# Fitting a minibinder to a TNase-like domain

How does a small helical protein hold on to a surface that mixes positive charge with greasy side chains? This site on a TNase-like domain-containing protein has strands bearing valine, tryptophan and lysine, bordered by arginine-rich loops. A partner has to displace water there without leaving polar groups unsatisfied.

The target sequence is: MVVPASNKLIDYAITGAVEPRTEPIEGRFVTCVGAQRINCVVDGDTFWYRAVKYRISDINTPEIGRPACERERALGLEAQVALLDALNGGDLVMERRERRDTDRYGRKLRVVLHDGRSVGDDMIARGIAHRWEGHKQNWCG

The starting binder, 77 residues long, is: GDDDGDDETSFSEAEAEALLENITPEEYEIFMEYVRNNPNDKYVQAYLRDEGGFETMLRKDPEFIAYFKREKRLRAQ

Predicted complex (target, then binder):
């Protein structure tokens, strides 16, 4: 019996023995209002699911609360609606793709997939998100 | 001093930054237990409104800090 399978089995055991990297997203979502946060969208890259706050880790969307310009505010509202519609569309999982699970603000870091495709990629293609590269990008010029 | 092991209501800047660099699953669960059970805490309310969060509570919320330190000790036993 050849032993190369033991090295692959060790690799699978190291990676395959950890908690599943993906989790389904189920239920109906609304825009967040008030302090009761169960299943609701904050903005285009931030939402609550089952009373846990998530940040979509592969993108950044325009700010709604403190936009730098009117264009940013308008695109941010469009991104919020797009995320809300995507979350209510079904066939969703979220996937951990960052080494750390939680950022310093207490948000879980996930990529959201609809039918295997990144919701963030769709929002970038629509011009309402940028690829997250470690910093916010400019929406006002 | 009063910010060390006997001070149950504060973290130094260095301690807070160390916690923030790598929040463990257990520390996250302690944070979320406090959030769920303390809806009237003004720092919890700020977190729910997308203002502040874990970092702000570690730096400014003495009741959270006391809870956090106690829970870490209990779970380490």
């Amino acid at each position: 019996m050849v032993v190369p399978a033991s090295n692959k089995l060790i690799d699978y055991a190291i990676t395959g023995a950890v908690e599943p990297r993906t989790e389904p997203i189920e239920g109906r979502f609304v825009t967040c209002v008030g302090a009761q946060r169960i299943n609701c969208v904050v903005d285009g890259d931030t939402f609550w699911y089952r009373a846990v706050k998530y940040r979509i880790s592969d993108i950044n969307t325009p700010e709604i609360g403190r936009p730098a310009c009117e264009r940013e505010r308008a695109l941010g509202l469009e991104a919020q609606v797009a995320l809300l519609d995507a979350l209510n569309g079904g066939d969703l999982v979220m996937e951990r793709r960052e080494r750390r699970d939680t950022d310093r603000y207490g948000r879980k870091l996930r990529v959201v997939l609809h039918d295997g495709r990144s919701v963030g990629d769709d929002m970038i293609a629509r011009g309402i998100a940028h690829r997250w590269e470690g910093h916010k990008q400019n929406w006002c010029g | 001093g009063d910010d060390d092991g006997d001070d149950e209501t504060s973290f130094s800047e260095a301690e807070a930054e160390a916690l923030l660099e790598n929040i463990t699953p257990e520390e996250y669960e302690i944070f979320m237990e406090y959030v769920r059970n303390n809806p009237n805490d003004k720092y919890v309310q700020a977190y729910l409104r997308d203002e502040g969060g874990f970092e702000t509570m570690l730096r400014k919320d003495p009741e959270f800090i006391a809870y956090f330190k106690r829970e870490k000790r209990l779970r380490a036993q």

Every structure and binding effect described here is computed rather than measured. All mutations are in the binder, and each design is compared with its parent, the best design so far.

## The binder's interface tyrosines

What happens when Y47K/L48Y changes two neighbours in helix 3? Predicted binding is greatly diminished. In the parent, Y47 rests against the target's W48, K53 and G106 and hydrogen-bonds to the latter two. The binder's L48 meets the target's A35 and W48, while its backbone hydrogen-bonds to the target's R37. The new design cannot be placed reliably. A lysine beside the target's K53 may be repelled, and a tyrosine may overfill the leucine's space.

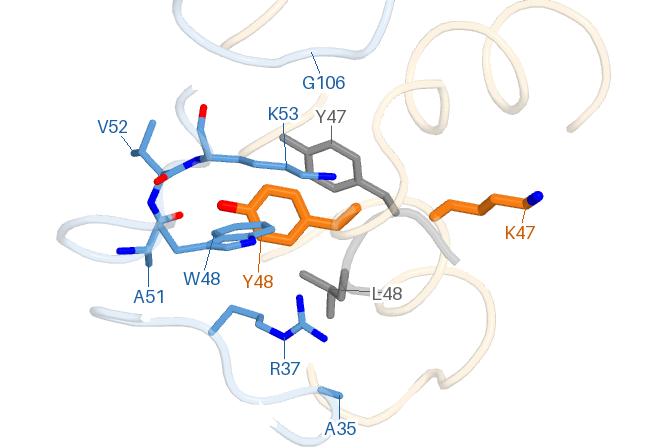
Y47K/L48Y is laid onto the parent's pose near the target's A35, W48 and K53, with old side chains gray, new ones orange and target residues blue. Only one of the repeated predictions is pictured each time, with dashes for its possible hydrogen bonds; the text goes by what most predictions agree on, which may be fewer bonds.

How about Y28H/D61S, in helix 2 and a loop? Binding is predicted to stay about the same. Y28 lies against the target's T102 and K108, but H28 meets the target's V30 and T31 and hydrogen-bonds to T31, with the binder in a different pose. Binder position 61 makes no lasting contact either way. Similar outcomes can therefore conceal different interfaces. The parent is kept.

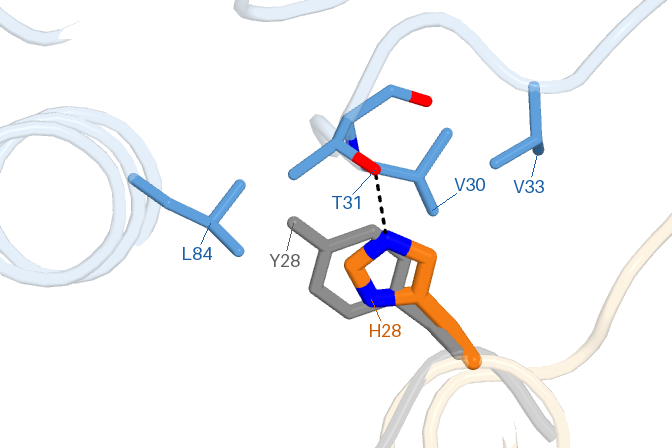
Y28H is shown near the target's V30 and T31, with the parent laid onto the new pose.

## Around the target's R104 loop

What does E17K/G53Y do in helix 1 and the loop before helix 4? It is predicted to diminish binding sharply. E17 forms a salt bridge with the target's R104, and G53 grazes the target's Y105. No dependable pose emerges for the new design. Reversing the charge could repel the arginine, while replacing glycine could crowd or strain the binder's loop.

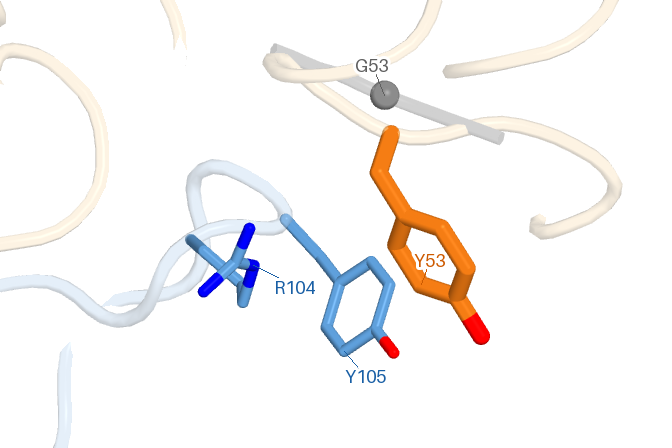
G53Y is laid onto the parent's pose beside the target's R104 and Y105.

Suppose L20A/F54S shrinks side chains in helices 1 and 4: what follows? Modelled binding diminishes greatly, and the binder's placement becomes uncertain. In the parent, L20 leans on the target's R104, and F54 brushes target residues 104 to 106. Arginine has a hydrocarbon stem that leucine can cover better than alanine, so lost packing is a plausible cause, though the serine may contribute.

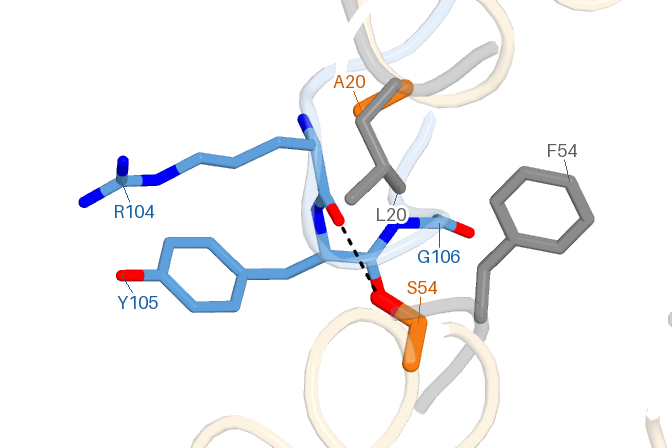
L20A/F54S is shown with the target's R104, Y105 and G106.

How does the histidine fare with a partner in helix 1, as L19I/Y28H? This pair is expected to diminish binding severely. L19 has no regular contact with the target, and no clear arrangement replaces Y28's packing on the target's T102 and K108. The contacts do not explain the contrast with Y28H/D61S, although isoleucine generally suits a helix less well than leucine.

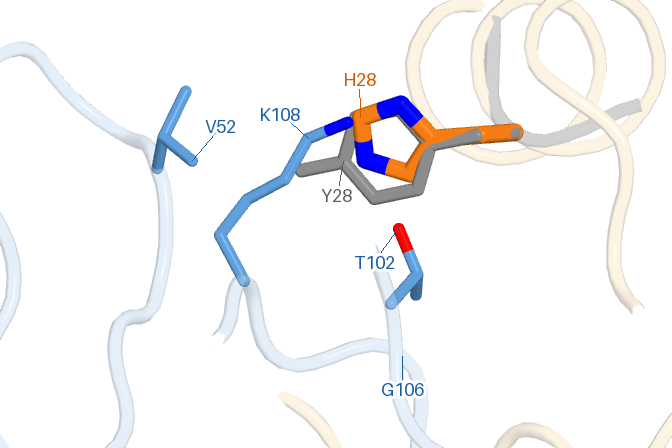
Y28H is laid onto the parent's pose near the target's T102 and K108.

And Y28Q/E55G, in helices 2 and 4? Computed binding is greatly diminished, with no trustworthy pose. Glutamine removes the ring that lies on the target's T102 and K108. E55 holds the target's R104 through both a salt bridge and a hydrogen bond between backbones. Glycine cannot form that salt bridge and may loosen the helix, so either mutation could be responsible.

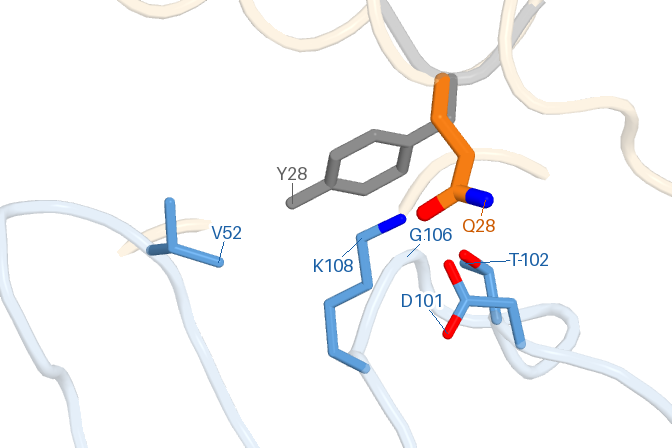
Y28Q is laid onto the parent's pose beside the target's V52, T102 and K108.

## Helix 3 and the binder's loops

What comes of I23M/R49E, in the loop after helix 1 and in helix 3? The pair is predicted to diminish binding. R49 only skims the target's R37, whereas E49 forms a salt bridge with it. I23 lightly touches target residues 102 to 104, and M23 only T102. The pose shifts, adding packing against the target's W48, V52 and R104. However, the binder's D50 leaves the target's V42, and its E55 loses the backbone hydrogen bond to the target's R104. Those losses may outweigh the gains.

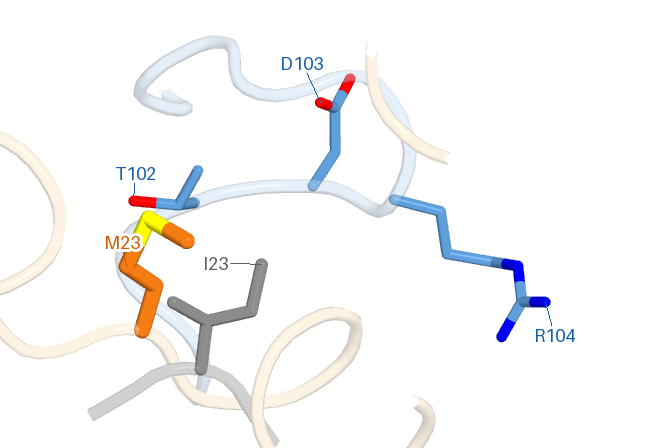
I23M is shown beside the target's T102, D103 and R104.

What if Y47Q/E55W takes a ring from helix 3 and adds one to helix 4? Predicted binding diminishes. The binder adopts another pose, in which Q47 just reaches the target's C32 and V33 and W55 has no consistent partner. These seem poor substitutes for Y47's packing around the target's W48 and E55's bonds to the target's R104.

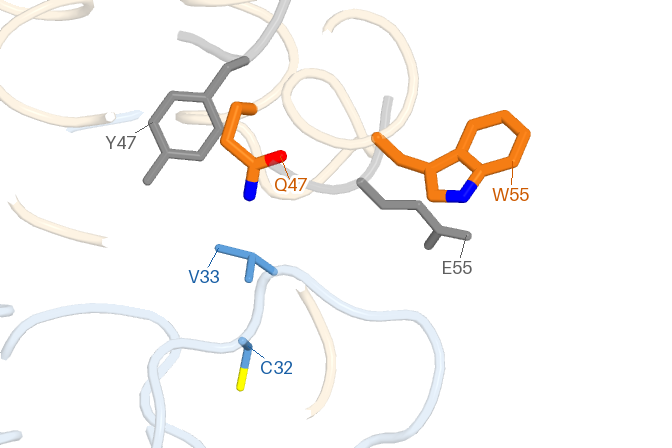
Y47Q/E55W is shown with the target's C32 and V33, the parent laid onto the new pose.

What should we expect of Y47F/G52Y, in helix 3 and the following loop? Binding is again predicted to diminish, and the pose is unresolved. Phenylalanine keeps the ring but lacks the hydroxyl with which Y47 bonds to the backbone of the target's G106. That bond may matter, but G52, although it has no steady target contact, may also supply needed flexibility.

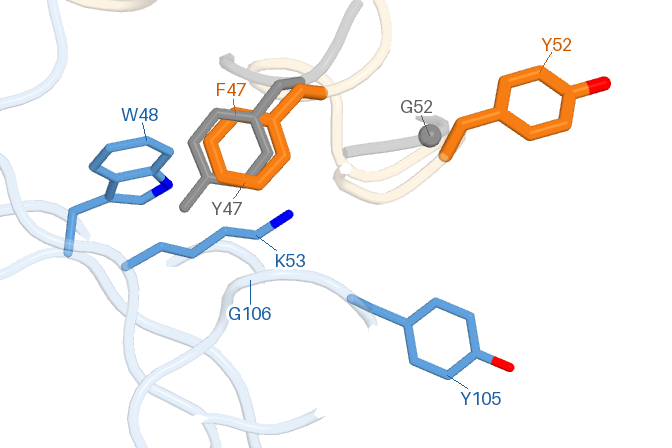
Y47F/G52Y is shown with the target's W48, K53, Y105 and G106.

## Helices 1, 2 and 4

How does the site respond to L20E/F54Q, which makes two hydrophobic positions polar? Expected binding diminishes steeply, and no convincing pose remains. Glutamate might seem a natural partner for the target's R104, but L20 packs against that residue and F54 grazes it. As with L20A/F54S, the inference is that at least one of these positions needs nonpolar bulk.

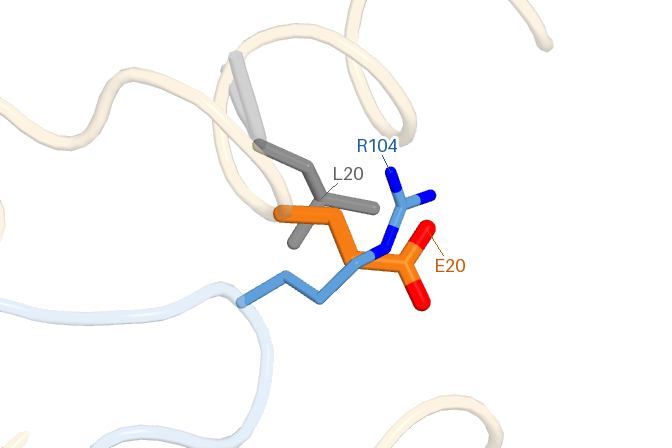
L20E is laid onto the parent's pose next to the target's R104.

What happens when two familiar mutations meet in I23M/Y28H? Together they diminish predicted binding. Both original residues sit by the target's T102, but the binder now docks differently. M23 rests on the target's V33, and H28 lies against the target's V30, T31 and L84, hydrogen-bonding to T31. Histidine may permit this alternative site, yet none of the designs carrying it has improved on the parent.

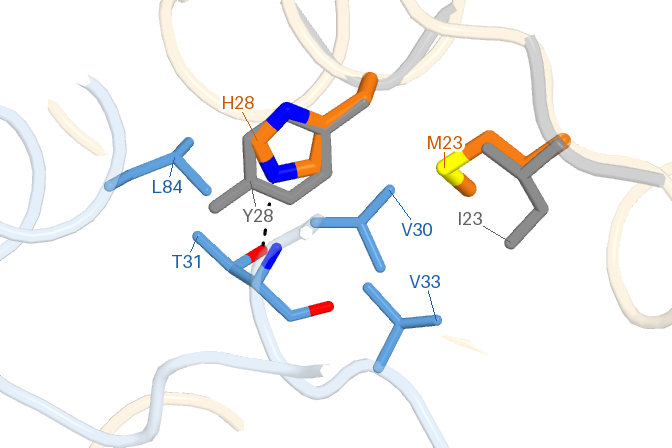
I23M/Y28H is shown near the target's V30, T31, V33 and L84, with the parent laid onto the new pose.

What about A16V/F54L, in helices 1 and 4? This design is predicted to boost binding and becomes the parent. Where F54 only brushes the target's loop, L54 makes a backbone-to-backbone hydrogen bond with the target's Y105. The binder's F31 also settles against the target's G106. Leucine may let the backbones approach while remaining nonpolar. Neither A16 nor V16 holds a target contact, but valine could help from within the binder.

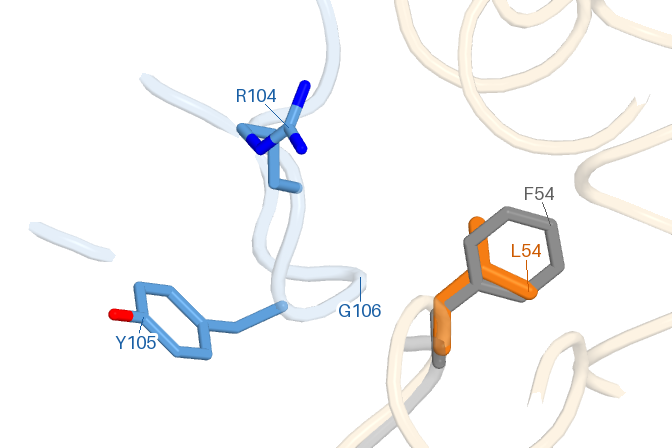
F54L is shown beside the target's R104, Y105 and G106.

## Charged contacts and aromatic packing

Where does E17D/R49S, in helices 1 and 3, take this parent? It boosts predicted binding, and both mutations are carried forward. The shorter D17 gives up E17's salt bridge to the target's R104. R49 has no stable contact in this parent, and S49 just touches the target's R37. Meanwhile, the binder's D50 gains a salt bridge with that arginine and no longer sits near the target's negative D43. Removing R49 may free D50 to pair across the interface, though neither mutation is tested alone.

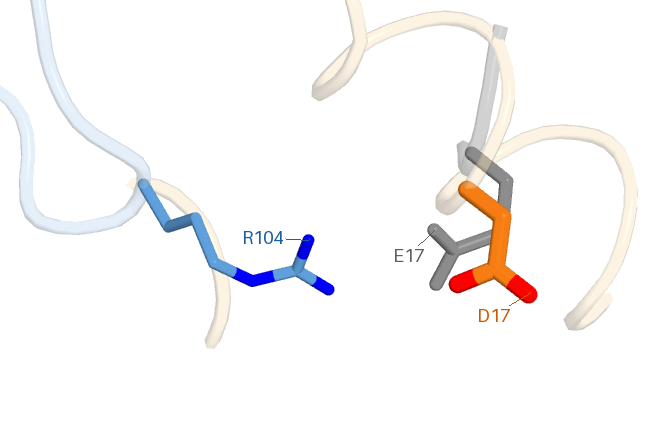
E17D is shown with the target's R104.

How does Y28Q/G52V fare, in helix 2 and the loop after helix 3? Modelled binding is greatly diminished, leaving no well-defined pose. Y28 still lies on the target's T102 and K108 in the parent, and G52 now grazes the target's Y105. Both Y28Q designs fare poorly, which suggests a role for the ring, but each has a second mutation, and valine could strain this loop.

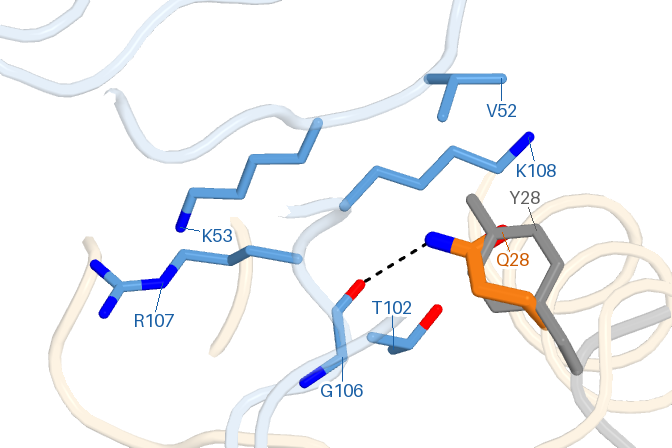
Y28Q is shown among the target's V52, T102, G106 and K108.

What if E21Y/E51Y exchanges two acids for rings, in helix 1 and that same loop? Binding is expected to diminish greatly, and the design finds no reliable placement. In the parent, E21's backbone hydrogen-bonds to the target's R100, and E51 forms a salt bridge with the target's R66. Tyrosine could in principle keep a backbone bond, so lost charge or added bulk is the likelier cause.

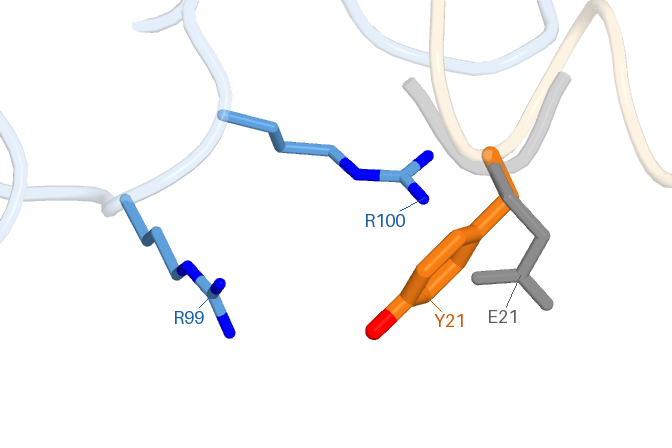
E21Y is laid onto the parent's pose near the target's R99 and R100.

And what of Y47D/L54K, which places charges in helices 3 and 4? It strongly diminishes computed binding, leaving the pose undetermined. Aspartate cannot reproduce Y47's broad contact with the target's W48, K53 and G106. L54 bonds to the backbone of the target's Y105, and lysine there would bring positive charge near the target's R104. Either change could be costly.

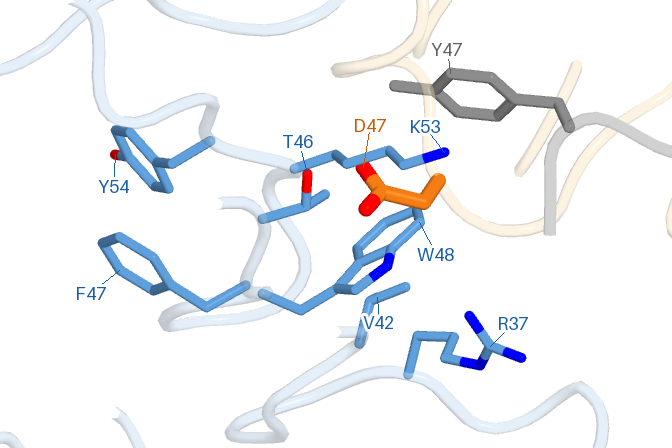
Y47D is laid onto the parent's pose near the target's R37, V42, W48 and K53.

## The interface as a whole

The best design carries A16V/E17D/R49S/F54L, which together are predicted to boost binding greatly over the start, with a confidently modelled interface.

Its sequence is: GDDDGDDETSFSEAEVDALLENITPEEYEIFMEYVRNNPNDKYVQAYLSDEGGLETMLRKDPEFIAYFKREKRLRAQ

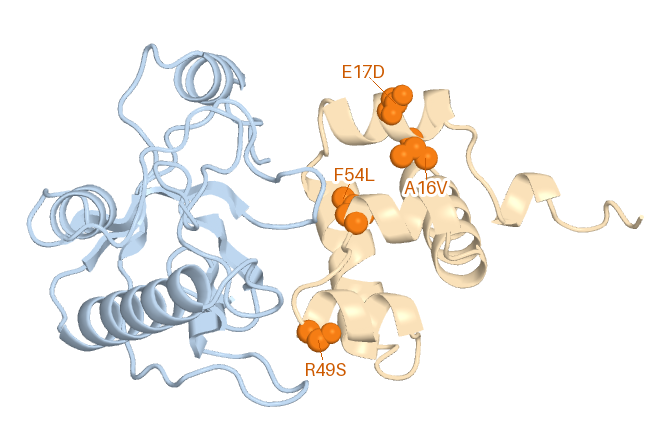
The final complex is shown with the target pale blue, the binder pale orange and the side chains of A16V/E17D/R49S/F54L as orange spheres.

So what does this target want? The predictions favor tyrosine at binder position 47 and leucine at 48 against the target's W48, with another tyrosine at 28 against the target's T102 and K108. Along the target's R104 and Y105, they favor leucines at binder positions 20 and 54 and glutamate at 55. Acids at binder positions 50 and 51 answer the target's R37, K53 and R66, with a small, neutral residue at binder position 49.

Because the mutations come in pairs, these individual preferences remain inferences. The predictions argue against replacing the packing residues with small, polar or charged ones, and against putting bulk on the binder's loop glycines, G52 and G53. They also favor judging a salt bridge by what happens around it, and avoiding one that comes at the cost of established packing and backbone hydrogen bonds.